Q: The target is the DUF4298 domain-containing protein from Dolosicoccus paucivorans, and the binder is a 65-residue minibinder of three helices. These are the starting sequences.
Target: MSTPKDFVKMEENYLKVDQAVQSFESELAQFKEIIPNIRTLTNYYGSKEWLKHQQLEKSGEIDYPTTAVLGEDYAYNTLVDVRQIGLEMLEIATELLKEC
Starting binder: MASIVEILKELFKNALFEGDNEEFLRKLEENLEILRESKPGEEREEFIEVLEEMIEELKEYMEAQ

Modelled complex:
């Protein structure tokens, strides 16, 4: 007597879905927590203060291990990625809700 | 799903869409139409209302520019 193959396929499918749901819920909660930091970065990038800090960096006056946020493209590219994540989330939500 | 809605609203409010608002508006409207043609449901109706609100606010913002 052997376990039906169609049952095995359904159990394996359920386990994959369950694992993906748990993983995504964790990542979604973490991303939601970072939104205030995204807002702060958006307001800082290109501001007068950002420009002042860039001048301090050029003068060797910043004493910190990294200064990536002062790069011309690093913060910008991250914010562009955030926008793309928002668009992808819109499409995913629509797909899930249309199938329910 | 409520979490995705909250994220979308915050990203919109951060003005990240200022250069490409036409594309964002088009995406919002496309997804709204897909949902209107789909099977009715309580979560679907809630999401539709959110999309309609975001579209209205985005249109007002774009007209003020």
């Amino acid at each position: 007597m052997s376990t039906p193959k169609d049952f095995v396929k359904m159990e394996e499918n359920y386990l994959k879905v369950d694992q993906a749901v748990q993983s995504f819920e964790s990542e979604l909660a973490q991303f939601k927590e970072i939104i205030p930091n995204i807002r702060t970065l958006t307001n800082y990038y290109g501001s007068k203060e950002w420009l002042k800090h860039q001048q301090l960096e050029k003068s060797g006056e910043i004493d910190y291990p990294t200064t990536a946020v002062l790069g011309e493209d690093y913060a910008y590219n991250t914010l562009v990625d955030v926008r793309q994540i928002g668009l992808e989330m819109l499409e995913i939500a629509t797909e899930l809700l249309k199938e329910c | 799903m409520a979490s995705i809605v909250e994220i979308l609203k915050e990203l919109f409010k951060n003005a990240l869409f200022e250069g490409d608002n036409e594309e964002f508006l088009r995406k919002l409207e496309e997804n709204l139409e897909i949902l209107r043609e789909s099977k009715p449901g309580e979560e679907r109706e809630e999401f539709i209302e959110v999309l309609e609100e975001m579209i209205e606010e985005l249109k007002e913002y774009m007209e003020a520019q």
How does this starting design sit on the target?

A: Its first helix does most of the work. Binder Ile4, Ile7, Leu8 and Leu11 lie against a largely nonpolar target surface that includes Leu28, Phe31, Ile35, Val82, Met89 and Leu90. Around them, binder Glu6 pairs with target Lys32, Glu10 with Arg39 and Lys27 with Glu91. The backbones of binder Leu16 and Asp20 hydrogen-bond to target Arg83. Helix 2 adds Leu28, Asn31 and Leu35, and helix 3 adds Phe47, near target Leu90, Thr94 and Leu97. Structures and outcomes alike are computed: every effect on binding comes from a structure prediction model's scoring of the interface, not from an experiment.

Q: The starting design is the first reference. Take isoleucine 7 to valine, leucine 16 to arginine and asparagine 31 to arginine. Ile7 packs against target Leu28, Phe31, Lys32, Ile35 and Met89; Leu16 offers its backbone hydrogen bond to Arg83; Asn31 touches Leu90 and hydrogen-bonds to Thr94. Does this variant reduce predicted binding to the target?

A: Yes, it is predicted to reduce it, by a large margin, so the reference stays. The model finds no reliable placement for the new side chains. One possible contributor is Arg16, which brings positive charge near the target's own Arg83, but the three mutations can't be separated.

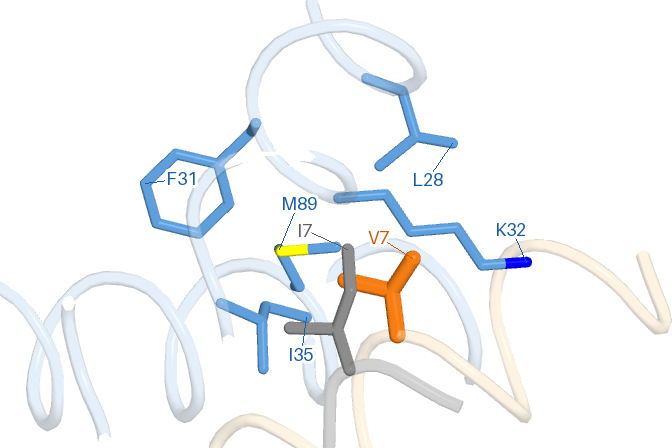
Isoleucine 7 to valine, with the old side chain in gray, the new one in orange and target residues Leu28, Phe31, Lys32, Ile35 and Met89 in blue. Throughout, dashed lines are the polar contacts of just the one model drawn; the text goes by what most predictions agree on, which may be fewer bonds.

Q: How is the predicted favourability of binding affected by lysine 39 to serine with leucine 51 to phenylalanine? Lys39 only grazes target Cys100, and Leu51 only grazes Leu90.

A: It goes down, and steeply, so neither mutation is kept. The new contacts can't be read with confidence, and the old ones are too slight to explain a loss of this size.

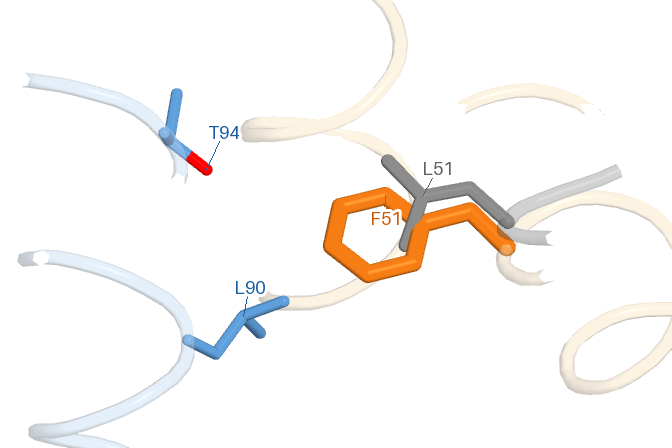
Leucine 51 to phenylalanine, shown near target residues Leu90 and Thr94.

Q: I'm thinking about alanine 15 to methionine and glutamate 18 to isoleucine. Ala15 has no steady contact, and Glu18 lightly touches target Arg83. Worth it?

A: Not for binding; no real change is predicted, and the reference keeps Ala15 and Glu18. Met15 now packs on target Leu79, Val82 and Arg83. Ile18 reaches Tyr76, Leu79 and Val80, and its backbone hydrogen-bonds to Arg83. Perhaps the added nonpolar contact is offset by losing Glu18's negative charge near Arg83.

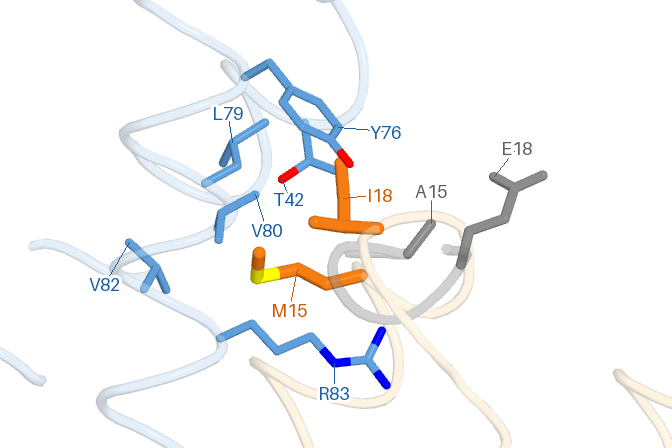
Alanine 15 to methionine and glutamate 18 to isoleucine, with target residues Tyr76, Leu79, Val80, Val82 and Arg83 among those drawn.

Q: Next, aspartate 20 to leucine with leucine 28 to glutamate. Asp20's backbone hydrogen-bonds to target Arg83, and binder Leu28 packs on Leu90. Where does this variant stand relative to the reference in predicted binding?

A: Behind the reference, which is unchanged. Neither new side chain is placed confidently. The likely trouble is mismatched chemistry: Glu28 sets a charge against nonpolar Leu90, while Leu20 removes a negative charge near Arg83. Which matters more is open.

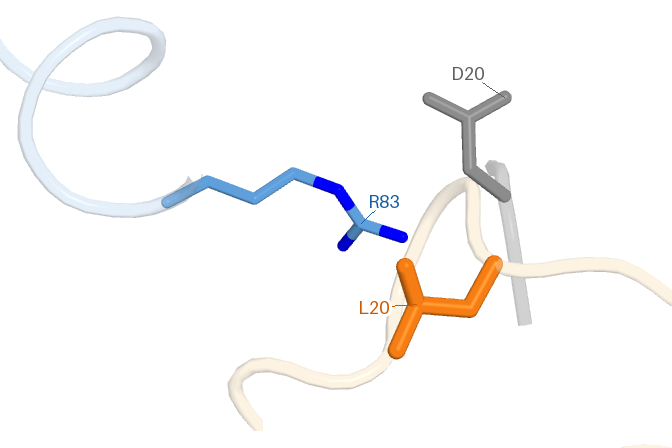
Aspartate 20 to leucine, shown beside target residue Arg83.

Q: Judge the variant with isoleucine 7 to valine and phenylalanine 47 to histidine. Ile7 has the broad contacts already described, and Phe47 packs on target Leu90, Ala93 and Leu97. Does predicted binding drop?

A: Yes, it drops, and both mutations are set aside. The new contacts are too uncertain to describe. Histidine is more polar than phenylalanine, which probably suits this nonpolar patch less well, though Val7 may share the blame.

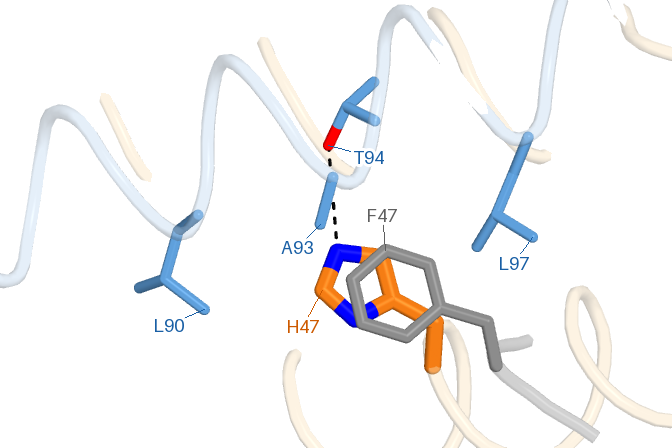
Phenylalanine 47 to histidine, shown with target residues Leu90, Ala93, Thr94 and Leu97.

Q: Can leucine 8 to threonine, asparagine 31 to threonine and glutamate 43 to aspartate be regarded as beneficial for engaging the target? Leu8 packs on target Gly86 and Leu90, Asn31 contacts Leu90 and Thr94, and Glu43 merely brushes Leu97.

A: No, the combination is predicted to be strongly detrimental, and the reference holds its place. No trustworthy position emerges for the replacements. Thr8 is smaller and more polar than leucine, so it probably covers Leu90 less well, but the loss belongs to all three together.

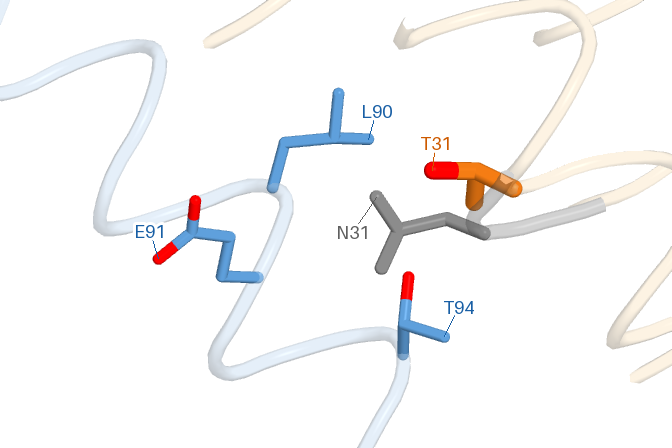
Asparagine 31 to threonine, shown with target residues Leu90, Glu91 and Thr94.

Q: Does a variant with leucine 11 to isoleucine, phenylalanine 17 to asparagine and glutamate 23 to lysine reduce predicted binding? Leu11 packs on target Val82, Phe17 packs on Arg83, and Glu23 has no steady contact.

A: No, predicted binding holds, about level with the reference, which is kept as it was. Ile11 packs on Val82 and Arg83, Asn17 only skims Tyr76, and Lys23 only skims Leu87. Ile11 presumably works because it is still nonpolar and similar in size to leucine.

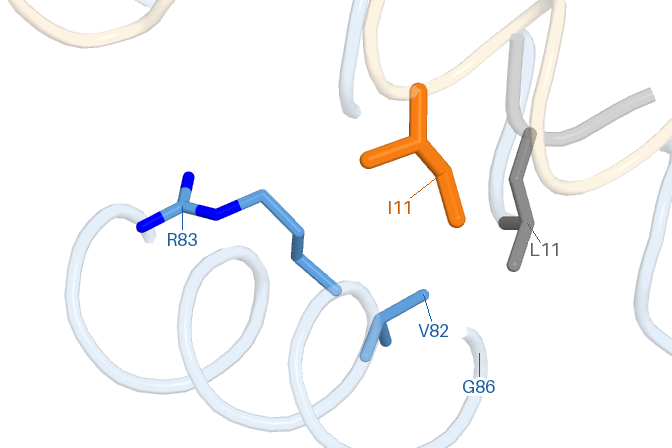
Leucine 11 to isoleucine, shown with target residues Val82, Arg83 and Gly86.

Q: How is the predicted favourability of binding affected by leucine 11 to phenylalanine together with leucine 35 to valine? Leu11 packs on target Val82, and Leu35 packs on Thr94 and Leu97.

A: It goes down, so both leucines remain. The new arrangement is not resolved confidently. Size is a plausible reason at both sites: Phe11 may be too bulky, and Val35 too short to cover the same surface.

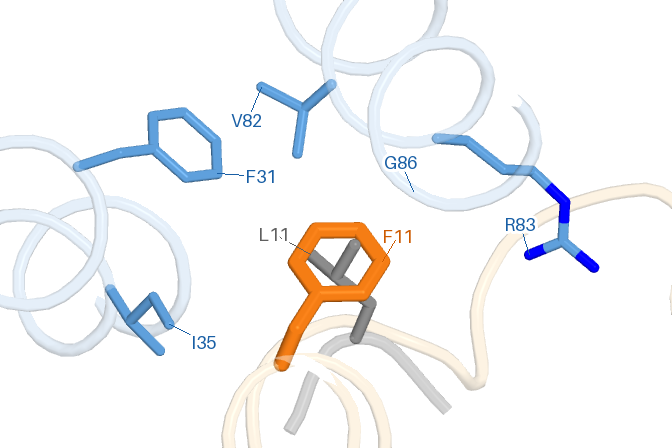
Leucine 11 to phenylalanine, shown with target residues Phe31, Ile35, Val82, Arg83 and Gly86.

Q: Now serine 3 to proline, isoleucine 7 to alanine and asparagine 31 to lysine. Ser3 packs on target Leu28, Ile7 has its broad contacts, and Asn31 touches Leu90 and Thr94, with a hydrogen bond to Thr94. Worth it?

A: Probably, yes. A large gain in binding is predicted, and all three mutations carry forward into a new reference. Lys31 keeps its contacts with Leu90 and Thr94 and forms a salt bridge with Glu91. Ala7 retains only Leu28, which Pro3 barely meets, while binder Ile4 gains Phe24 and Ile92, and Leu11 gains Ile35. Two salt bridges disappear, Glu10 with Arg39 and Lys27 with Glu91. The opposite charges of Lys31 and Glu91 may help, but the contacts don't settle where so large a gain comes from.

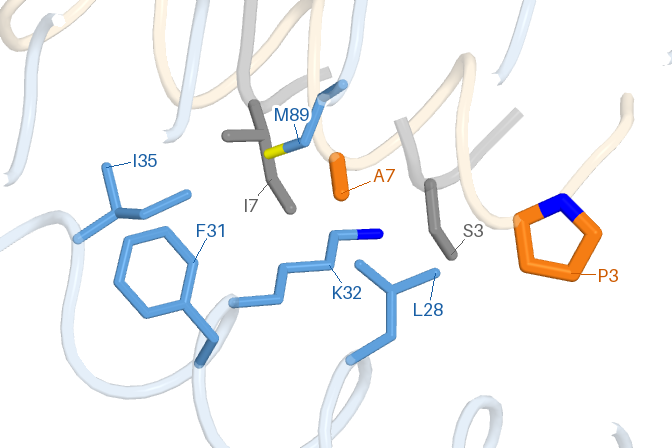
Serine 3 to proline and isoleucine 7 to alanine, shown with target residues Leu28, Phe31, Lys32, Ile35 and Met89.

Q: On this new reference, consider leucine 8 to phenylalanine, asparagine 14 to isoleucine and phenylalanine 17 to histidine. Leu8 packs on target Met89 and Leu90, Asn14 on Ile35 and Arg39, and Phe17 currently has no steady contact. Where does the variant stand in predicted binding?

A: Behind the reference, so none of the three is adopted. Phe8 packs on Gly86 and Leu90, Ile14 on Ile38 and Arg39, and His17 on nothing steady. Glu10 even regains its salt bridge with Arg39. The contacts explain little here; losing a polar side chain at position 14, beside charged Arg39, is one possibility.

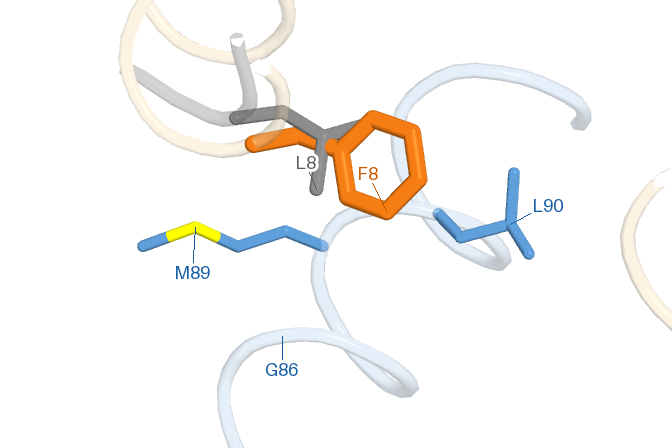
Leucine 8 to phenylalanine, shown with target residues Gly86, Met89 and Leu90.

Q: Judge leucine 11 to serine with lysine 31 to valine. Leu11 packs on target Phe31 and Ile35; Lys31 packs on Leu90 and Thr94 and pairs with Glu91. Does predicted binding drop?

A: Yes, it drops a long way, and the reference stands. The replacements have no dependable placement. Ser11 is small and polar where the target is nonpolar, and Val31 can't pair with Glu91, so either could plausibly contribute.

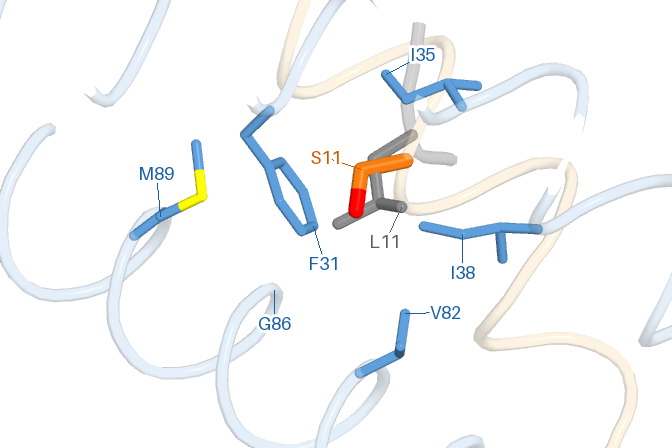
Leucine 11 to serine, shown with target residues Phe31, Ile35, Ile38, Val82, Gly86 and Met89.

Q: Can leucine 8 to phenylalanine with alanine 15 to methionine be regarded as beneficial? Leu8 packs on target Met89 and Leu90, and Ala15 just touches Ile38.

A: Yes, the pair is predicted to be beneficial, a clear gain, and both mutations join the reference. Phe8 packs on Gly86, Met89 and Leu90. Met15 packs on Arg83, Gly86 and Leu87, and its backbone hydrogen-bonds to Arg83. The likely reason is that two larger nonpolar side chains cover more of the target, though their shares can't be divided.

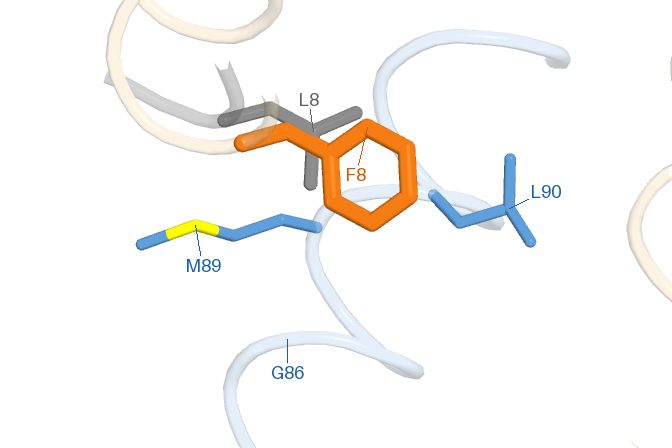
Leucine 8 to phenylalanine, shown with target residues Gly86, Met89 and Leu90 from the target's helix.

Q: Does combining glutamate 18 to alanine, aspartate 20 to leucine and arginine 44 to leucine reduce predicted binding? Glu18 packs on target Tyr76, both Glu18 and Asp20 make backbone hydrogen bonds to Arg83, and Arg44 hardly meets Leu97.

A: Yes, it is predicted to reduce it severely, and the reference is untouched. The new contacts can't be trusted. Two negative charges near positively charged Arg83 vanish at once, which probably hurts.

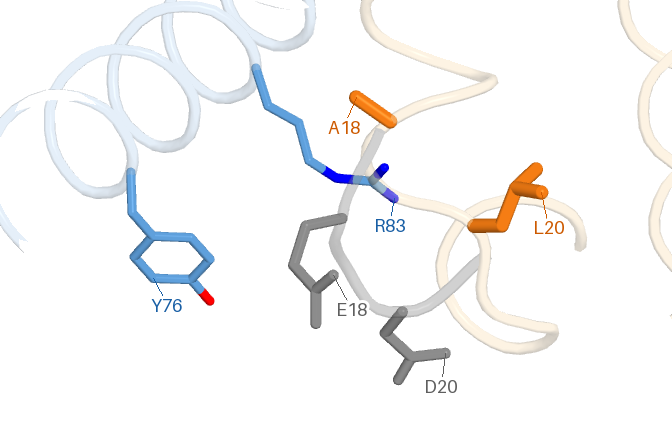
Glutamate 18 to alanine and aspartate 20 to leucine, shown with target residues Tyr76 and Arg83.

Q: How is the predicted favourability of binding affected by methionine 15 to alanine, phenylalanine 17 to glutamate and glutamate 43 to aspartate? Met15 has the contacts just described, Phe17 now packs on target Thr42, Tyr45, Tyr76 and Leu79, and Glu43 only brushes Leu97.

A: It goes down sharply, so Met15, Phe17 and Glu43 stay. The model gives no firm placement for the replacements. Ala15 is too small to fill methionine's place, and Glu17 puts a charge among aromatic and nonpolar neighbours; both probably count against the variant.

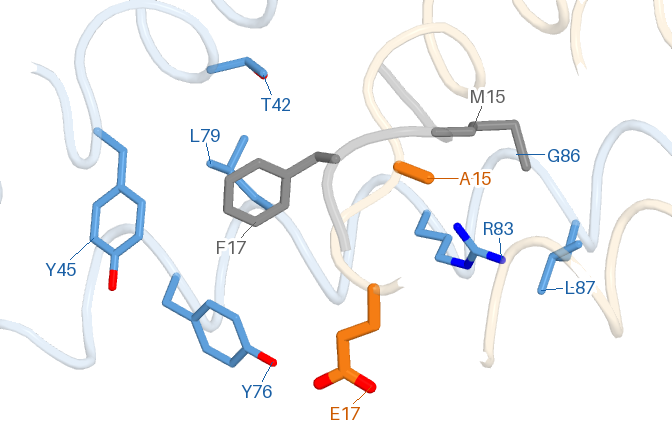
Methionine 15 to alanine and phenylalanine 17 to glutamate, with target residues Tyr45, Tyr76, Leu79, Arg83 and Leu87 among those drawn.

Q: I'm thinking about proline 3 to alanine and leucine 28 to isoleucine. Pro3 barely meets target Leu28 and Lys32, while binder Leu28 packs on target Leu90. Worth it?

A: Probably not; binding is predicted to fall heavily, and the reference keeps both residues. Ala3 still grazes Leu28, and Ile28 now only grazes Leu90. Elsewhere, Glu10 loses its backbone hydrogen bond to Arg39 and Asn14 its hydrogen bond to Thr42. Ile28's different shape may fit Leu90 less well, but that alone hardly accounts for the size of the drop.

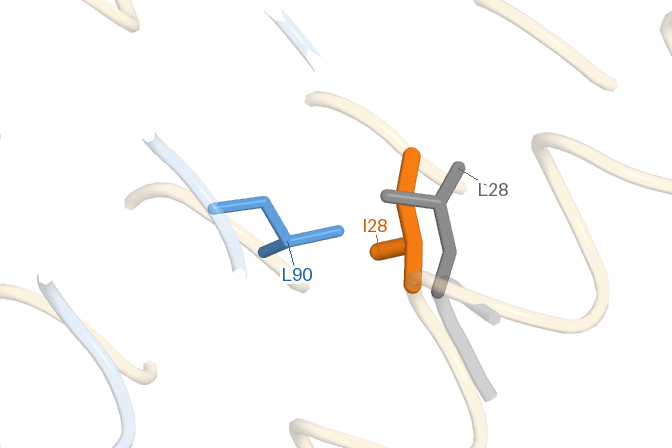
Leucine 28 to isoleucine in the binder, shown with target residue Leu90.

Q: Where does a variant with asparagine 21 to glutamine and leucine 35 to glutamate stand? Asn21 hydrogen-bonds to target Arg83, and Leu35 packs on Thr94, Leu97 and Lys98.

A: Far behind the reference in predicted binding, so neither mutation is kept. The new side chains are not confidently placed. Glu35 likely suffers from putting a charge against nonpolar Leu97, even with Lys98 close by, though Gln21 can't be excluded as a cause.

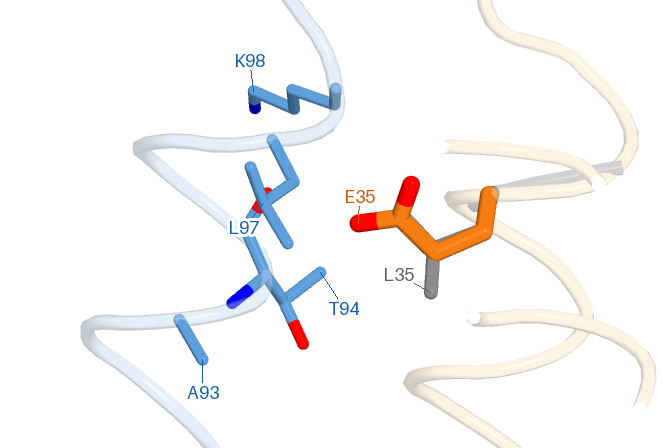
Leucine 35 to glutamate, shown with target residues Ala93, Thr94, Leu97 and Lys98.

Q: Judge phenylalanine 8 to lysine, leucine 28 to isoleucine and glutamate 43 to lysine. Phe8 packs on target Gly86, Met89 and Leu90, binder Leu28 packs on Leu90, and Glu43 barely reaches Leu97. Does predicted binding drop?

A: Yes, it drops by a wide margin, and the reference remains. No reliable new contacts can be named. Lys8 places a positive charge where Met89 and Leu90 favor a nonpolar group, a probable contributor among the three.

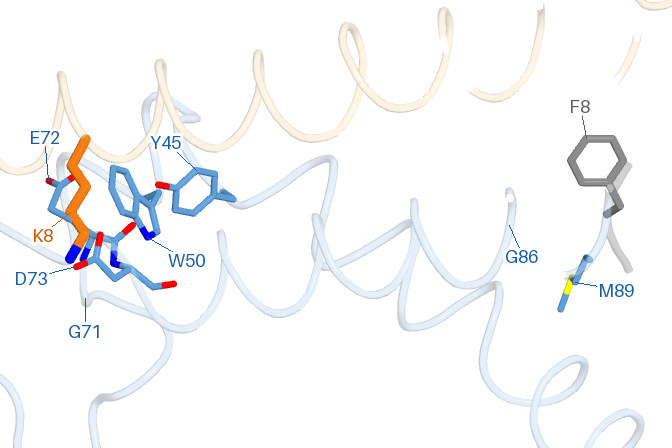
Phenylalanine 8 to lysine, with target residues Tyr45, Trp50, Glu72, Asp73, Gly86 and Met89 among those drawn.

Q: Can leucine 16 to methionine with phenylalanine 47 to tryptophan be regarded as beneficial? Leu16 slightly touches target Arg83, and Phe47 packs on Ala93, Thr94 and Leu97.

A: No, the pair is predicted to be strongly detrimental, and it is not carried forward. Met16 has no steady contact. Trp47 packs on Leu90 and Ala93 but gives up Thr94 and Leu97, and binder Ile4 loses Ile92 and Ala93. Tryptophan's extra bulk may be what disturbs the fit.

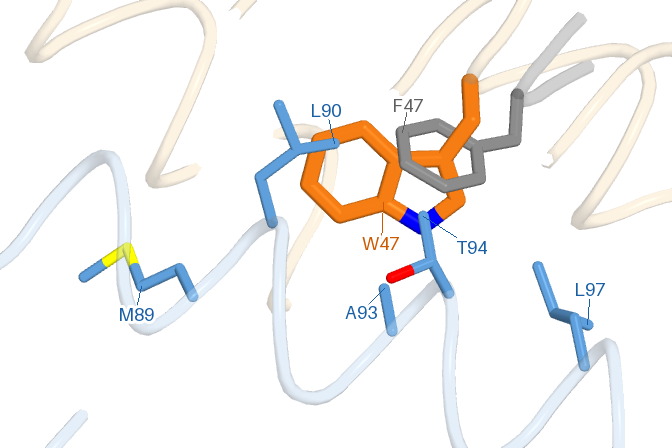
Phenylalanine 47 to tryptophan, shown with target residues Met89, Leu90, Ala93, Thr94 and Leu97.

Q: Does alanine 2 to lysine with leucine 51 to tyrosine reduce predicted binding? Ala2 has no steady contact, and Leu51 only skims target Leu90.

A: Yes, it is predicted to reduce it greatly, leaving the reference as it was. The new contacts are unresolved, and the old ones don't explain so large a loss.

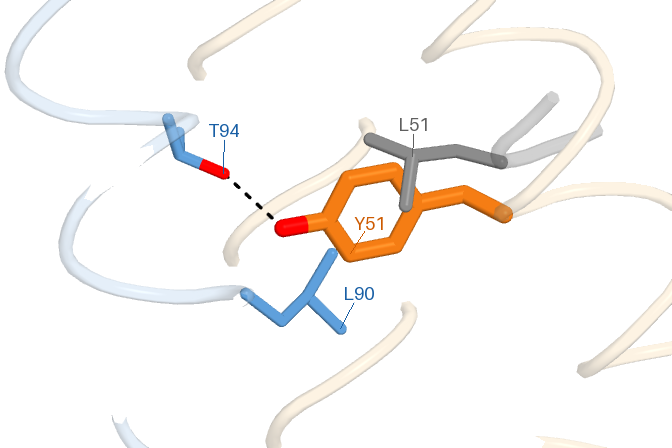
Leucine 51 to tyrosine, shown near target residues Leu90 and Thr94.

Q: Which design is the overall best, then, and what does this target want from a binder?

A: The best is the reference carrying proline 3, alanine 7, phenylalanine 8, methionine 15 and lysine 31, predicted to bind far better than the starting design.
Final binder: MAPIVEAFKELFKNMLFEGDNEEFLRKLEEKLEILRESKPGEEREEFIEVLEEMIEELKEYMEAQ

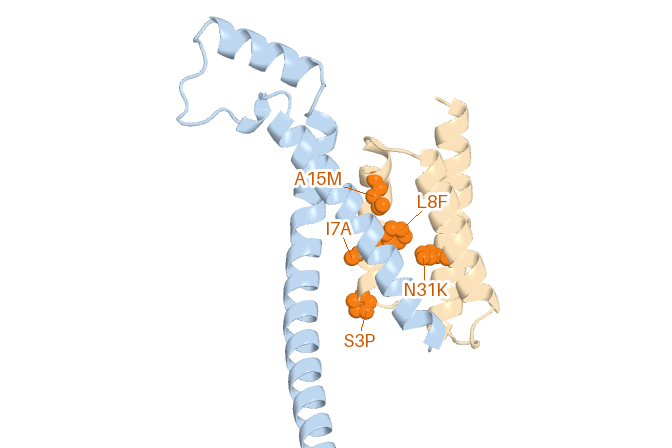
The whole final complex, with the target in pale blue, the binder in pale orange and the side chains that differ from the start as orange spheres.

The predictions favor a nonpolar first helix. Position 8 wants a large nonpolar side chain such as phenylalanine against target Gly86, Met89 and Leu90; threonine and lysine there appear only in losing combinations. Position 11 wants leucine, or perhaps isoleucine, rather than phenylalanine or serine. Methionine at 15 belongs to the best design, but it made no clear difference in an earlier pairing. Alanine at 7 is accepted, so broad contact there is not essential.

On helices 2 and 3, leucine at 28 and 35 and phenylalanine at 47 look worth keeping near target Leu90, Thr94 and Leu97, since every replacement tried there sits in a losing variant. Lysine at 31 can pair with target Glu91, yet arginine lost in other company, so positive charge alone is no guarantee. Near target Arg83, the predictions favor keeping Glu18 and Asp20. The main things to avoid are charges facing the nonpolar patch and casual changes at Leu51, whose slight contacts don't reveal why both aromatic replacements fall in losing pairs. Because mutations were nearly always combined, these are leanings for each position, not proven single effects.